# Mutating an antibody Fv against an ABM domain-containing protein

The target, an ABM domain-containing protein: MDGTGRIGRLMMMRAQPGRGSELADALVRVAEGLRGFPGCELYLVSQDRSAPDTVRVTEVWADEAAAQAALAAPAADSTAPSVNDVLAMLAGPPERVDVVPLGGVGAGDAGR

The starting Fv: VH: QVQLQQSGAELVKPGASVKLSCKASGYSFTSFSMNWVRQRPEQGLEWIGWISSGWGVDQYNEKFKGKATLTTDTSSSTAYMQLSRLTSEDSAVYFCARYKLDTDSFYWGQGTLVTVSA VL: DIVMTQSPATLSVTPGDRVSLSCRASQSLRKAVHWYQQKSHESPRLLIKYASELASGIPSRFSGSGSGSDFTLSINSVEPEDVGVYYCQNYMSMRTTFGAGTKLELK

Folding the sequences together gives this model.
Amino acid sequence: MDGTGRIGRLMMMRAQPGRGSELADALVRVAEGLRGFPGCELYLVSQDRSAPDTVRVTEVWADEAAAQAALAAPAADSTAPSVNDVLAMLAGPPERVDVVPLGGVGAGDAGR
Amino acid sequence: QVQLQQSGAELVKPGASVKLSCKASGYSFTSFSMNWVRQRPEQGLEWIGWISSGWGVDQYNEKFKGKATLTTDTSSSTAYMQLSRLTSEDSAVYFCARYKLDTDSFYWGQGTLVTVSA
Amino acid sequence: DIVMTQSPATLSVTPGDRVSLSCRASQSLRKAVHWYQQKSHESPRLLIKYASELASGIPSRFSGSGSGSDFTLSINSVEPEDVGVYYCQNYMSMRTTFGAGTKLELK
Repeated sequence: MDGTGRIGRLMMMRAQPGRGSELADALVRVAEGLRGFPGCELYLVSQDRSAPDTVRVTEVWADEAAAQAALAAPAADSTAPSVNDVLAMLAGPPERVDVVPLGGVGAGDAGR
Repeated sequence: QVQLQQSGAELVKPGASVKLSCKASGYSFTSFSMNWVRQRPEQGLEWIGWISSGWGVDQYNEKFKGKATLTTDTSSSTAYMQLSRLTSEDSAVYFCARYKLDTDSFYWGQGTLVTVSA
Repeated sequence: DIVMTQSPATLSVTPGDRVSLSCRASQSLRKAVHWYQQKSHESPRLLIKYASELASGIPSRFSGSGSGSDFTLSINSVEPEDVGVYYCQNYMSMRTTFGAGTKLELK
């Protein structure tokens, strides 16, 4: 429909040398902890084929408030890794590209 | 076309605080972290810390905790570093530097000279 | 934090000399090391990334080698414009550190 309010984030993270699969596995567990989380429409973890220590996350949120709520609702009651657990695996600070979700297949309720 | 424009030189007295600025242009400010590095006279480079406005997280060199405070203003694409309780040991050039993962490198600002003198 | 130890502290050379600058890390970094050149009154300039990859626009007389904990920056034939301080930097983790630098000067 109209994507007004929906936000997208393309995250890029580089693991410490040789820890790419460990990072990817940790992020998949973060994604599993978001199942059913209000306003989380997509959280897709992908490992870079040519650079296995690079892991990307494609996120779609119903609005900024939903995305902020997910960050503010830490893994205190979850078996998913914490933000600090993820940061401890990284070789550099995460990078983020903000995008406008326009639609597609597999992005949950994209309003079709 | 990337530019990091740092604020001008500061002359301050011991015990004072100073807030340095680093205005970014030519890239998406929220996409990357901003690092700060100190270089004292005739000494090497010391990493102070980084801040990412996009993630709302930061990390400091333990040596600078309590000395430096990093903040950002996303609306003006500006990173700030406040230095508190200044002493003569804090007299240095302070660089901001944008880190980018795909190049694993810093893009450096021009530096801001801070002189702490009675 | 990872300590980066550079040697020598100062290296006096004549144009045309072949020189090597050493950087040793306190733990294995594999190839997570960059080299920077800083000329007087300038910001640092990236020379070598990933221990051995020449950065864009850098003359081929510069090269880097090493893996693990021992790294070397080489200048095949020093030119007068190469005067400055050379820093190695670890990128093993988000807590980056620099060596103390090697000052390259003319005799």

Numbering is sequential along each chain. Antibody residues are labelled heavy or light, and all others belong to the target.

The site comprised the strands Met11–Arg14 and Glu95–Asp98, the loops Gln16–Gly18 and Leu90–Pro94, and nearby helical residues. Heavy CDR-H1 lay along Glu95–Asp98, CDR-H2 covered Met11, Met13 and Pro94, and CDR-H3 met Arg14, while light CDR-L3 touched both loops. Nothing here was measured: the structures were predicted, and each effect came from comparing modelled interfaces.

## Light Ser93Phe and Met94Gln

Light Ser93, which grazed Gln16, Leu90 and Ala91, became phenylalanine. Light Met94, packed against Leu87, Leu90, Gly92 and Pro93, became glutamine. The mutant underperformed the starting design in silico. The new ring met Gln16 and the glutamine hydrogen-bonded to the Leu87 backbone, but it kept only Leu90 as a packing partner. An amide was probably a poor substitute on this nonpolar patch.

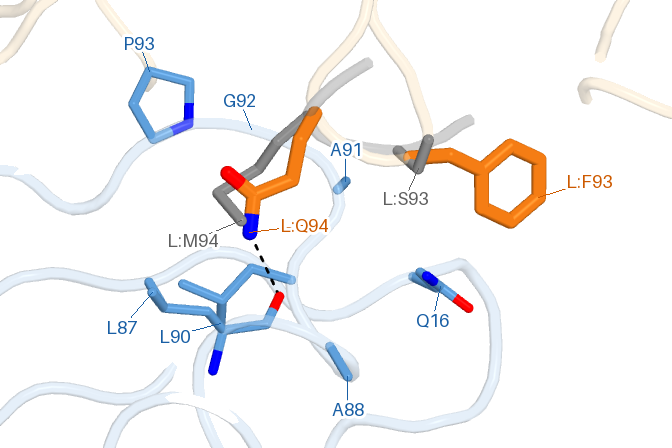
Light Met94Gln and Ser93Phe near Gln16, Leu87 and Leu90, with old side chains gray, new ones orange and target residues blue. These views use one predicted model apiece and draw its polar contacts as dashes; some don't hold up in repeat predictions, and the text doesn't count them.

## Heavy Trp50Tyr and light Ser93Trp

Tyrosine replaced heavy Trp50, which rested on Pro93, and tryptophan replaced the lightly engaged light Ser93. By the model, this mutant was far less likely to bind. It had no reliable pose, leaving reduced proline coverage and crowding by the new indole as possible causes.

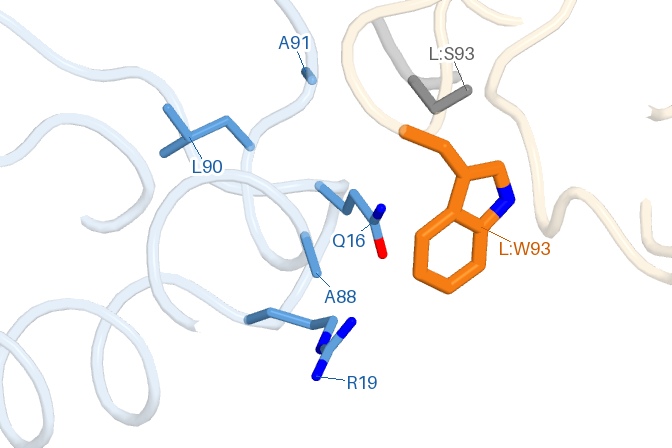
Light Ser93Trp beside Gln16, Leu90 and Ala91.

## Heavy Trp50Asn and Asp104Ser

Heavy Trp50, over Pro93, became asparagine, while heavy Asp104, salt-bridged to Arg14, became serine. The pair was predicted to be strongly deleterious, and the complex could not be placed with confidence. Both replacements of heavy Trp50 had fared badly, suggesting that its broad ring mattered, though neither came alone.

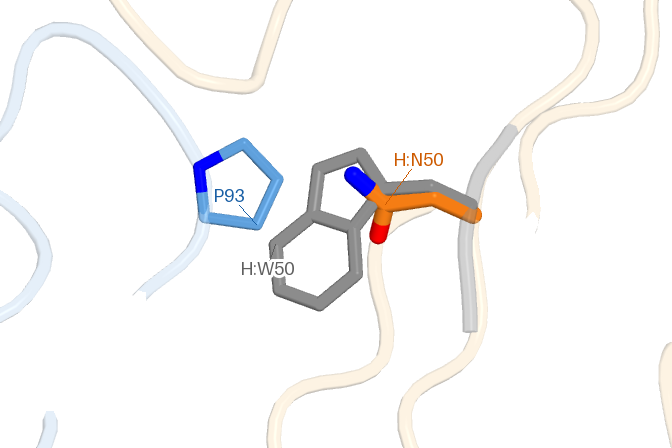
Heavy Trp50Asn near Pro93, overlaid on the earlier pose.

## Heavy Ser52Phe and Asp104Gln

Heavy Ser52, without a steady contact, became phenylalanine, and heavy Asp104, the partner of Arg14, became glutamine. This mutant outperformed the start in silico and became the best design so far. The phenyl ring packed against Met11, Pro94 and Glu95, and heavy Trp55 now reached Leu71, Val83 and Val86. The glutamine only brushed Arg14, so added hydrophobic burial plausibly outweighed the lost salt bridge.

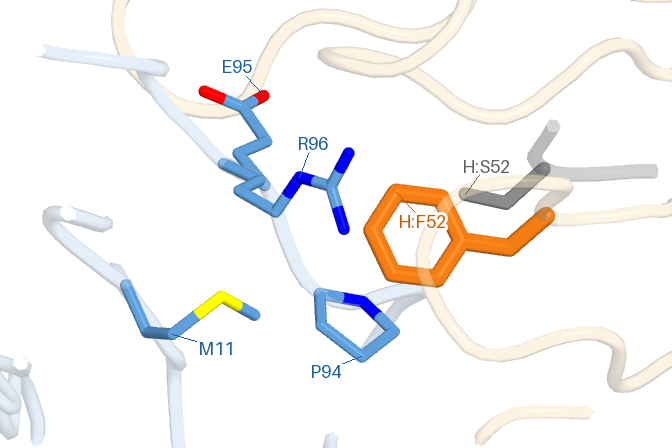
Heavy Ser52Phe among Met11, Pro94, Glu95 and Arg96.

## Heavy Ser33Tyr, Lys100His and Gln104Trp, with light Tyr91Phe

Heavy Ser33, against Pro93, became tyrosine. Heavy Lys100, heavy Gln104 and light Tyr91, which skimmed Glu95, Arg14 and Ala91 respectively, became histidine, tryptophan and phenylalanine. The mutant fell far below the best design so far in silico, with no dependable pose. The added bulk may not have fitted around Pro93 and Arg14.

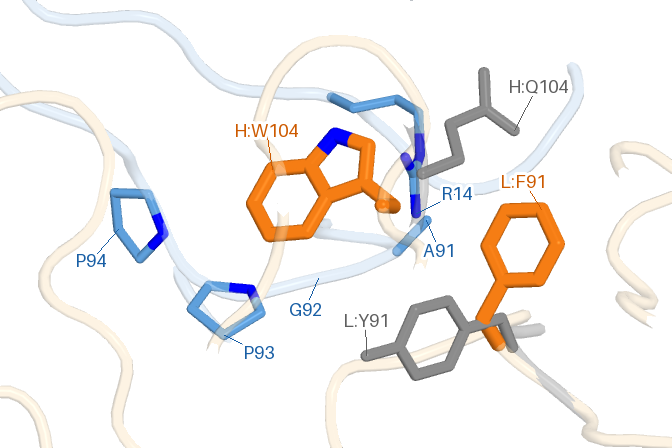
Heavy Gln104Trp and light Tyr91Phe near Arg14 and Ala91–Pro94, overlaid on the earlier pose.

## Heavy Phe32Tyr and light Tyr50Phe

Heavy Phe32, lying against Glu95, gained a hydroxyl, and light Tyr50, hydrogen-bonded to Arg14, lost one. The exchange was predicted to be neutral and was not kept. Heavy Tyr32 still lay against Glu95, while light Phe50 made no steady contact. Either the hydrogen bond was worth little or the two effects cancelled.

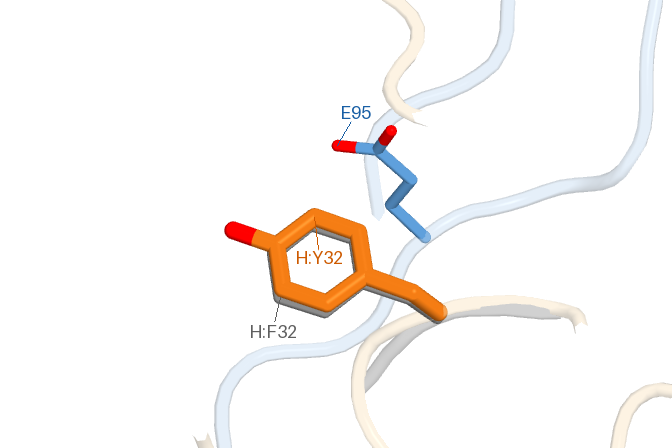
Heavy Phe32Tyr next to Glu95.

## Heavy Thr30Tyr, Trp55Arg, Tyr99Arg and Leu101Gly

Heavy Thr30, hydrogen-bonded to Asp98, became tyrosine. Arginines replaced heavy Trp55, set between Met11, Met13 and the helical residues, and heavy Tyr99, on Pro93. Heavy Leu101, spanning Met12–Arg14 and Glu95, became glycine. Predicted binding was far poorer, and no credible pose emerged. Stripping out so much hydrophobic packing while introducing charge was the likely cause.

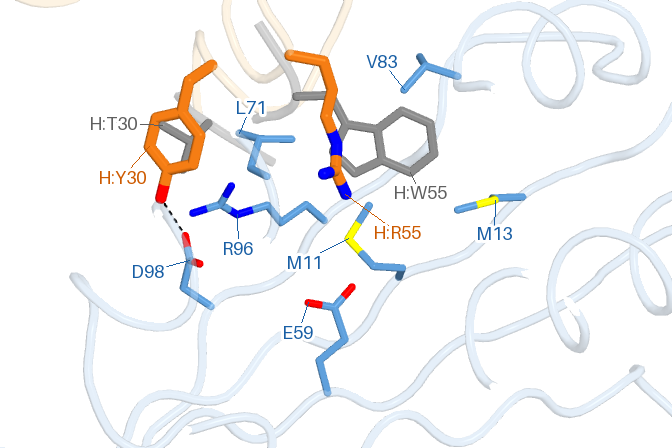
Heavy Trp55Arg and Thr30Tyr with Met11, Met13, Leu71, Val83 and Asp98.

## Heavy Ser33Ala and Leu101Val

Heavy Ser33, on Pro93, became alanine, and heavy Leu101, against Met12–Arg14 and Glu95, became valine. The model judged the pair beneficial, and both were carried forward. Alanine stayed on Pro93, while valine kept leucine's partners and added Pro94. The backbones of heavy Val101 and Asp102 also hydrogen-bonded to Arg14. Compact nonpolar side chains may have let the loops settle closer.

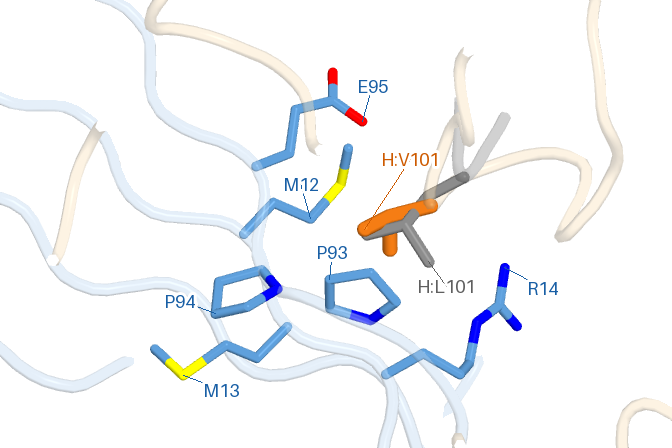
Heavy Leu101Val beside Met12–Arg14 and Pro93–Glu95.

## Heavy Phe32Ala, Phe52Val and Asp102Asn, with light Ser93Met

Heavy Phe32, on Glu95, shrank to alanine, and heavy Phe52, on Met11, Pro94 and Glu95, to valine. Heavy Asp102, whose backbone bonded to Arg14, became asparagine, and the peripheral light Ser93 became methionine. The set was predicted to be severely deleterious. No pose was trustworthy, but losing the rings around Glu95 seemed the likeliest reason.

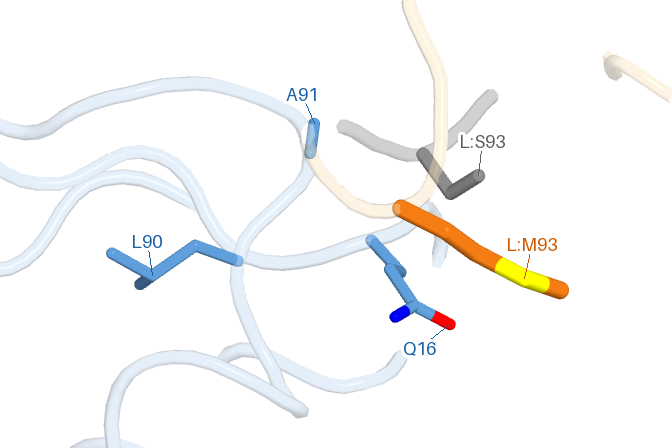
Light Ser93Met near Gln16, Leu90 and Ala91.

## Heavy Phe32Tyr, with light Tyr91Val, Met92Tyr and Ser93Thr

Heavy Phe32, on Glu95, again became tyrosine. Light Tyr91, grazing Ala91, became valine; light Met92, on Pro17, became tyrosine; and light Ser93, near Gln16, became threonine. The mutant outperformed the best design so far in silico and took its place. Light Tyr92 covered Pro17, light Thr93 packed against Gln16, and light Tyr50 bonded to Arg14, although heavy Thr30 lost Asp98. A closer fit along Gln16–Pro17 may have helped, but no mutation could be credited individually.

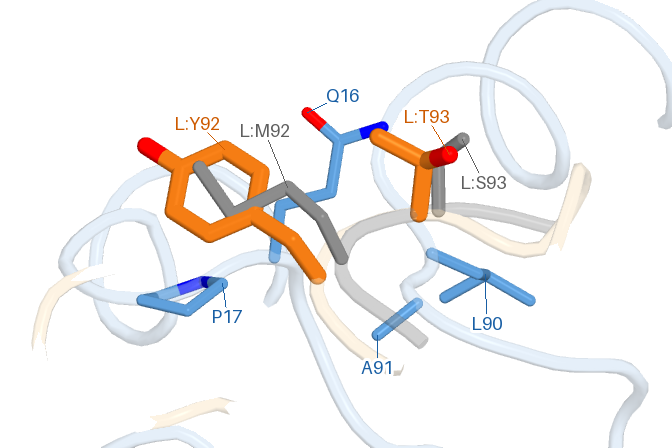
Light Met92Tyr and Ser93Thr with Gln16, Pro17, Leu90 and Ala91.

## Heavy Asp102Glu and light Met94Ile

Heavy Asp102, now only skimming Met12, Arg14 and Glu95, became glutamate. Light Met94, on Leu87, Leu90 and Gly92, became isoleucine. By the model, the mutant was less likely to bind. Glutamate found no steady partner. Isoleucine kept the packing, but its backbone bond moved from Ala91 to Leu90, and heavy Tyr99 left Gly92 and Pro93. The branched side chain may have shifted this loop's seating.

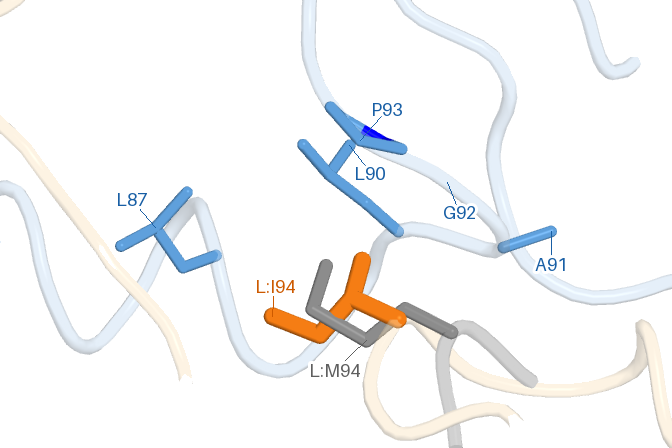
Light Met94Ile against Leu87 and Leu90–Pro93.

## Heavy Val101Ala and Thr103Tyr, with light Tyr50Phe and Val91Thr

Heavy Val101, against Met12–Arg14, Pro94 and Glu95, became alanine, and heavy Thr103, without a steady contact, became tyrosine. Light Tyr50, bonded to Arg14, became phenylalanine, and light Val91, grazing Ala91, became threonine. This combination underperformed in silico. Alanine retained only a backbone bond to Glu95, neither new ring engaged the target, and threonine just brushed Arg14. Alanine was probably too small to fill valine's space.

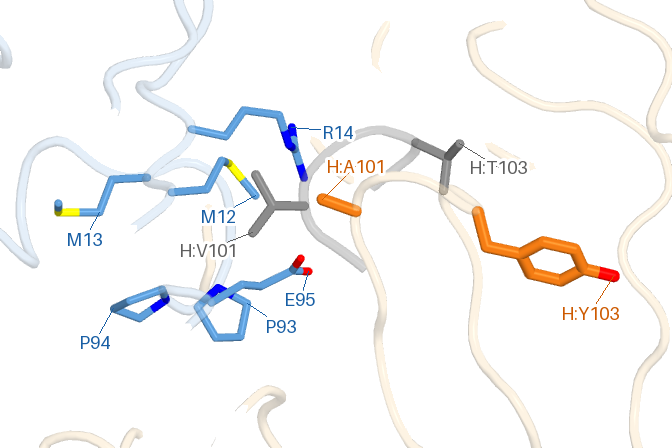
Heavy Val101Ala and Thr103Tyr near Met12–Arg14 and Pro93–Glu95.

## Heavy Phe52Gln and light Arg30Asn

Glutamine replaced heavy Phe52, on Met11, Pro94 and Glu95, and asparagine replaced light Arg30, at the fringe of Pro17 and Gly18. The pair was predicted to be deleterious. Asparagine remained marginal. Glutamine traded the ring's packing for a hydrogen bond to the Pro94 backbone, and heavy Trp55 withdrew from Val83, Val86 and Leu87. This suggested that the phenylalanine also braced the tryptophan against the helix.

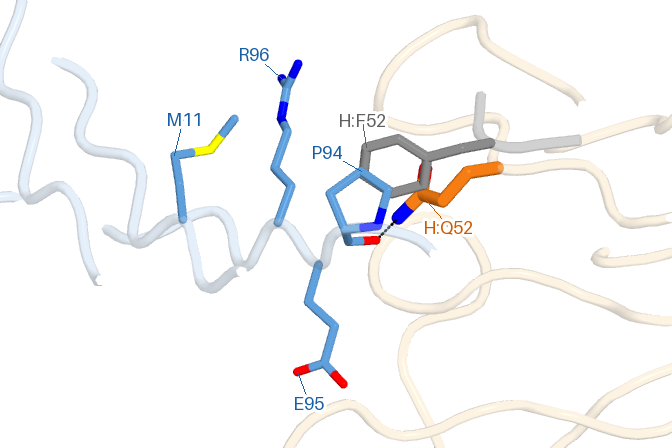
Heavy Phe52Gln with Met11 and Pro94–Arg96.

## Heavy Gly54Ser and Tyr99Asn, with light Ala32Val and Tyr92Phe

Heavy Gly54, backbone-bonded to Arg96, became serine, and heavy Tyr99, on Gly92 and Pro93, became asparagine. Light Ala32, near Pro17, became valine, and light Tyr92, against it, became phenylalanine. The model rated this mutant less likely to bind. The light-chain contacts barely changed, but serine touched Arg96 without the bond, asparagine reached only Pro93, and heavy Val101 lost Met12–Arg14. The heavy-chain mutations therefore looked the more costly.

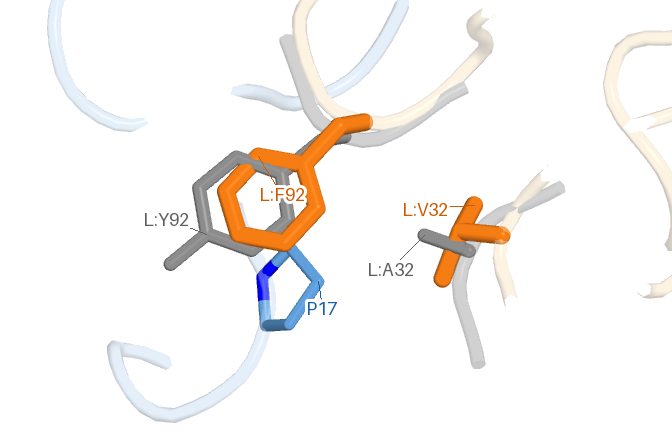
Light Tyr92Phe and Ala32Val beside Pro17.

## Heavy Ser31Arg and light Tyr92Ser

Heavy Ser31, hydrogen-bonded to the Arg96 backbone, became arginine, and light Tyr92, on Pro17, became serine. The mutant performed about equally in silico and was not adopted. Arginine kept the backbone pairing, packed along Glu95–Val97 and formed a salt bridge with Glu95, while serine still touched Pro17. Exposed salt bridges often yield little, though a gain could have been offset by losing the ring.

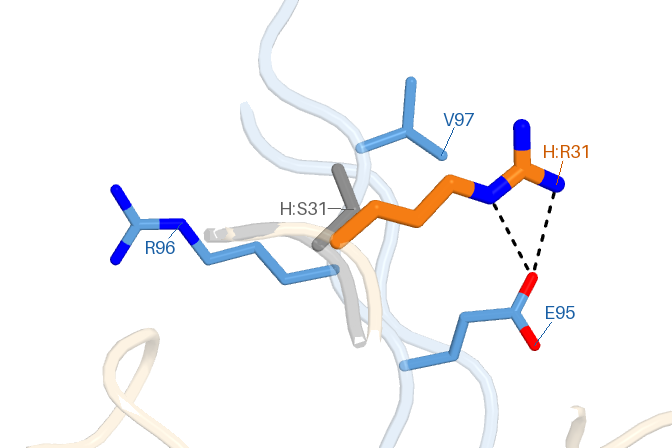
Heavy Ser31Arg along Glu95, Arg96 and Val97.

## Heavy Tyr32Asn and Val101Lys

Heavy Tyr32, on Glu95, became asparagine, and heavy Val101, between Met12–Arg14 and Pro94–Glu95, became lysine. The predicted effect was strongly deleterious, with no convincing pose. A long cationic side chain beside Arg14 probably fitted poorly, and the lost ring may have added to the cost.

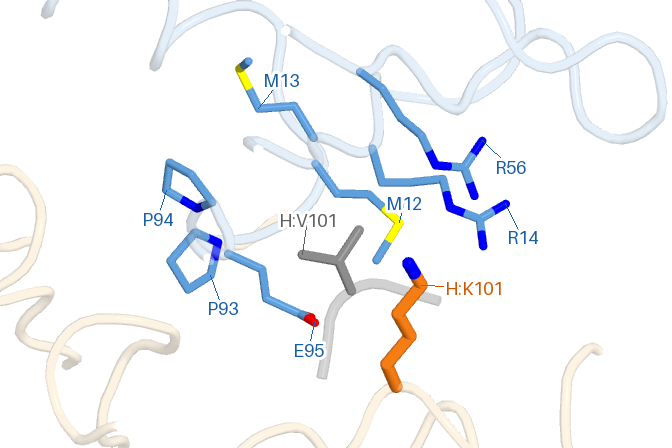
Heavy Val101Lys near Met12–Arg14 and Pro93–Glu95, overlaid on the earlier pose.

## The overall best design

The best design carried heavy Phe32Tyr, Ser33Ala, Ser52Phe, Leu101Val and Asp104Gln, with light Tyr91Val, Met92Tyr and Ser93Thr. It far outperformed the start in silico, with a confidently predicted interface.

Its sequences: VH: QVQLQQSGAELVKPGASVKLSCKASGYSFTSYAMNWVRQRPEQGLEWIGWIFSGWGVDQYNEKFKGKATLTTDTSSSTAYMQLSRLTSEDSAVYFCARYKVDTQSFYWGQGTLVTVSA VL: DIVMTQSPATLSVTPGDRVSLSCRASQSLRKAVHWYQQKSHESPRLLIKYASELASGIPSRFSGSGSGSDFTLSINSVEPEDVGVYYCQNVYTMRTTFGAGTKLELK

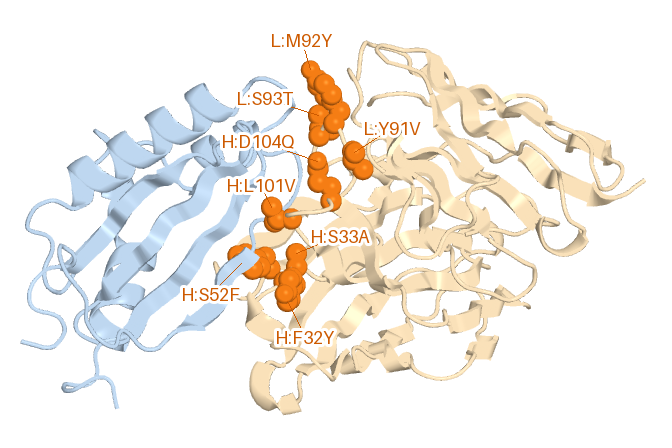
The final complex, with the target pale blue, the Fv pale orange and side chains differing from the start as orange spheres.

## What this target wants from a binder

The predictions favored hydrophobic coverage of Met11, Met13, Pro93, Pro94 and the adjoining helical residues. Heavy Trp50, Phe52, Trp55 and Tyr99 supplied large rings there, with another ring at heavy 32 against Glu95. They favored a small residue at heavy 33, a compact branched one at heavy 101, and flexible, nonpolar light Met94 against Leu87 and Leu90. Backbone hydrogen bonds from heavy Ser31, Gly54, Val101 and light Met94 held Arg96, Glu95 and Ala91.

Light 92 appeared tolerant, and salt bridges to Arg14 or Glu95 seemed optional. The predictions argued against polar or charged replacements in the hydrophobic core, shrinking its rings, trimming heavy 101 below valine, and adding bulk at heavy 33 or light 93. Because mutations always came in groups, these preferences remained inferences.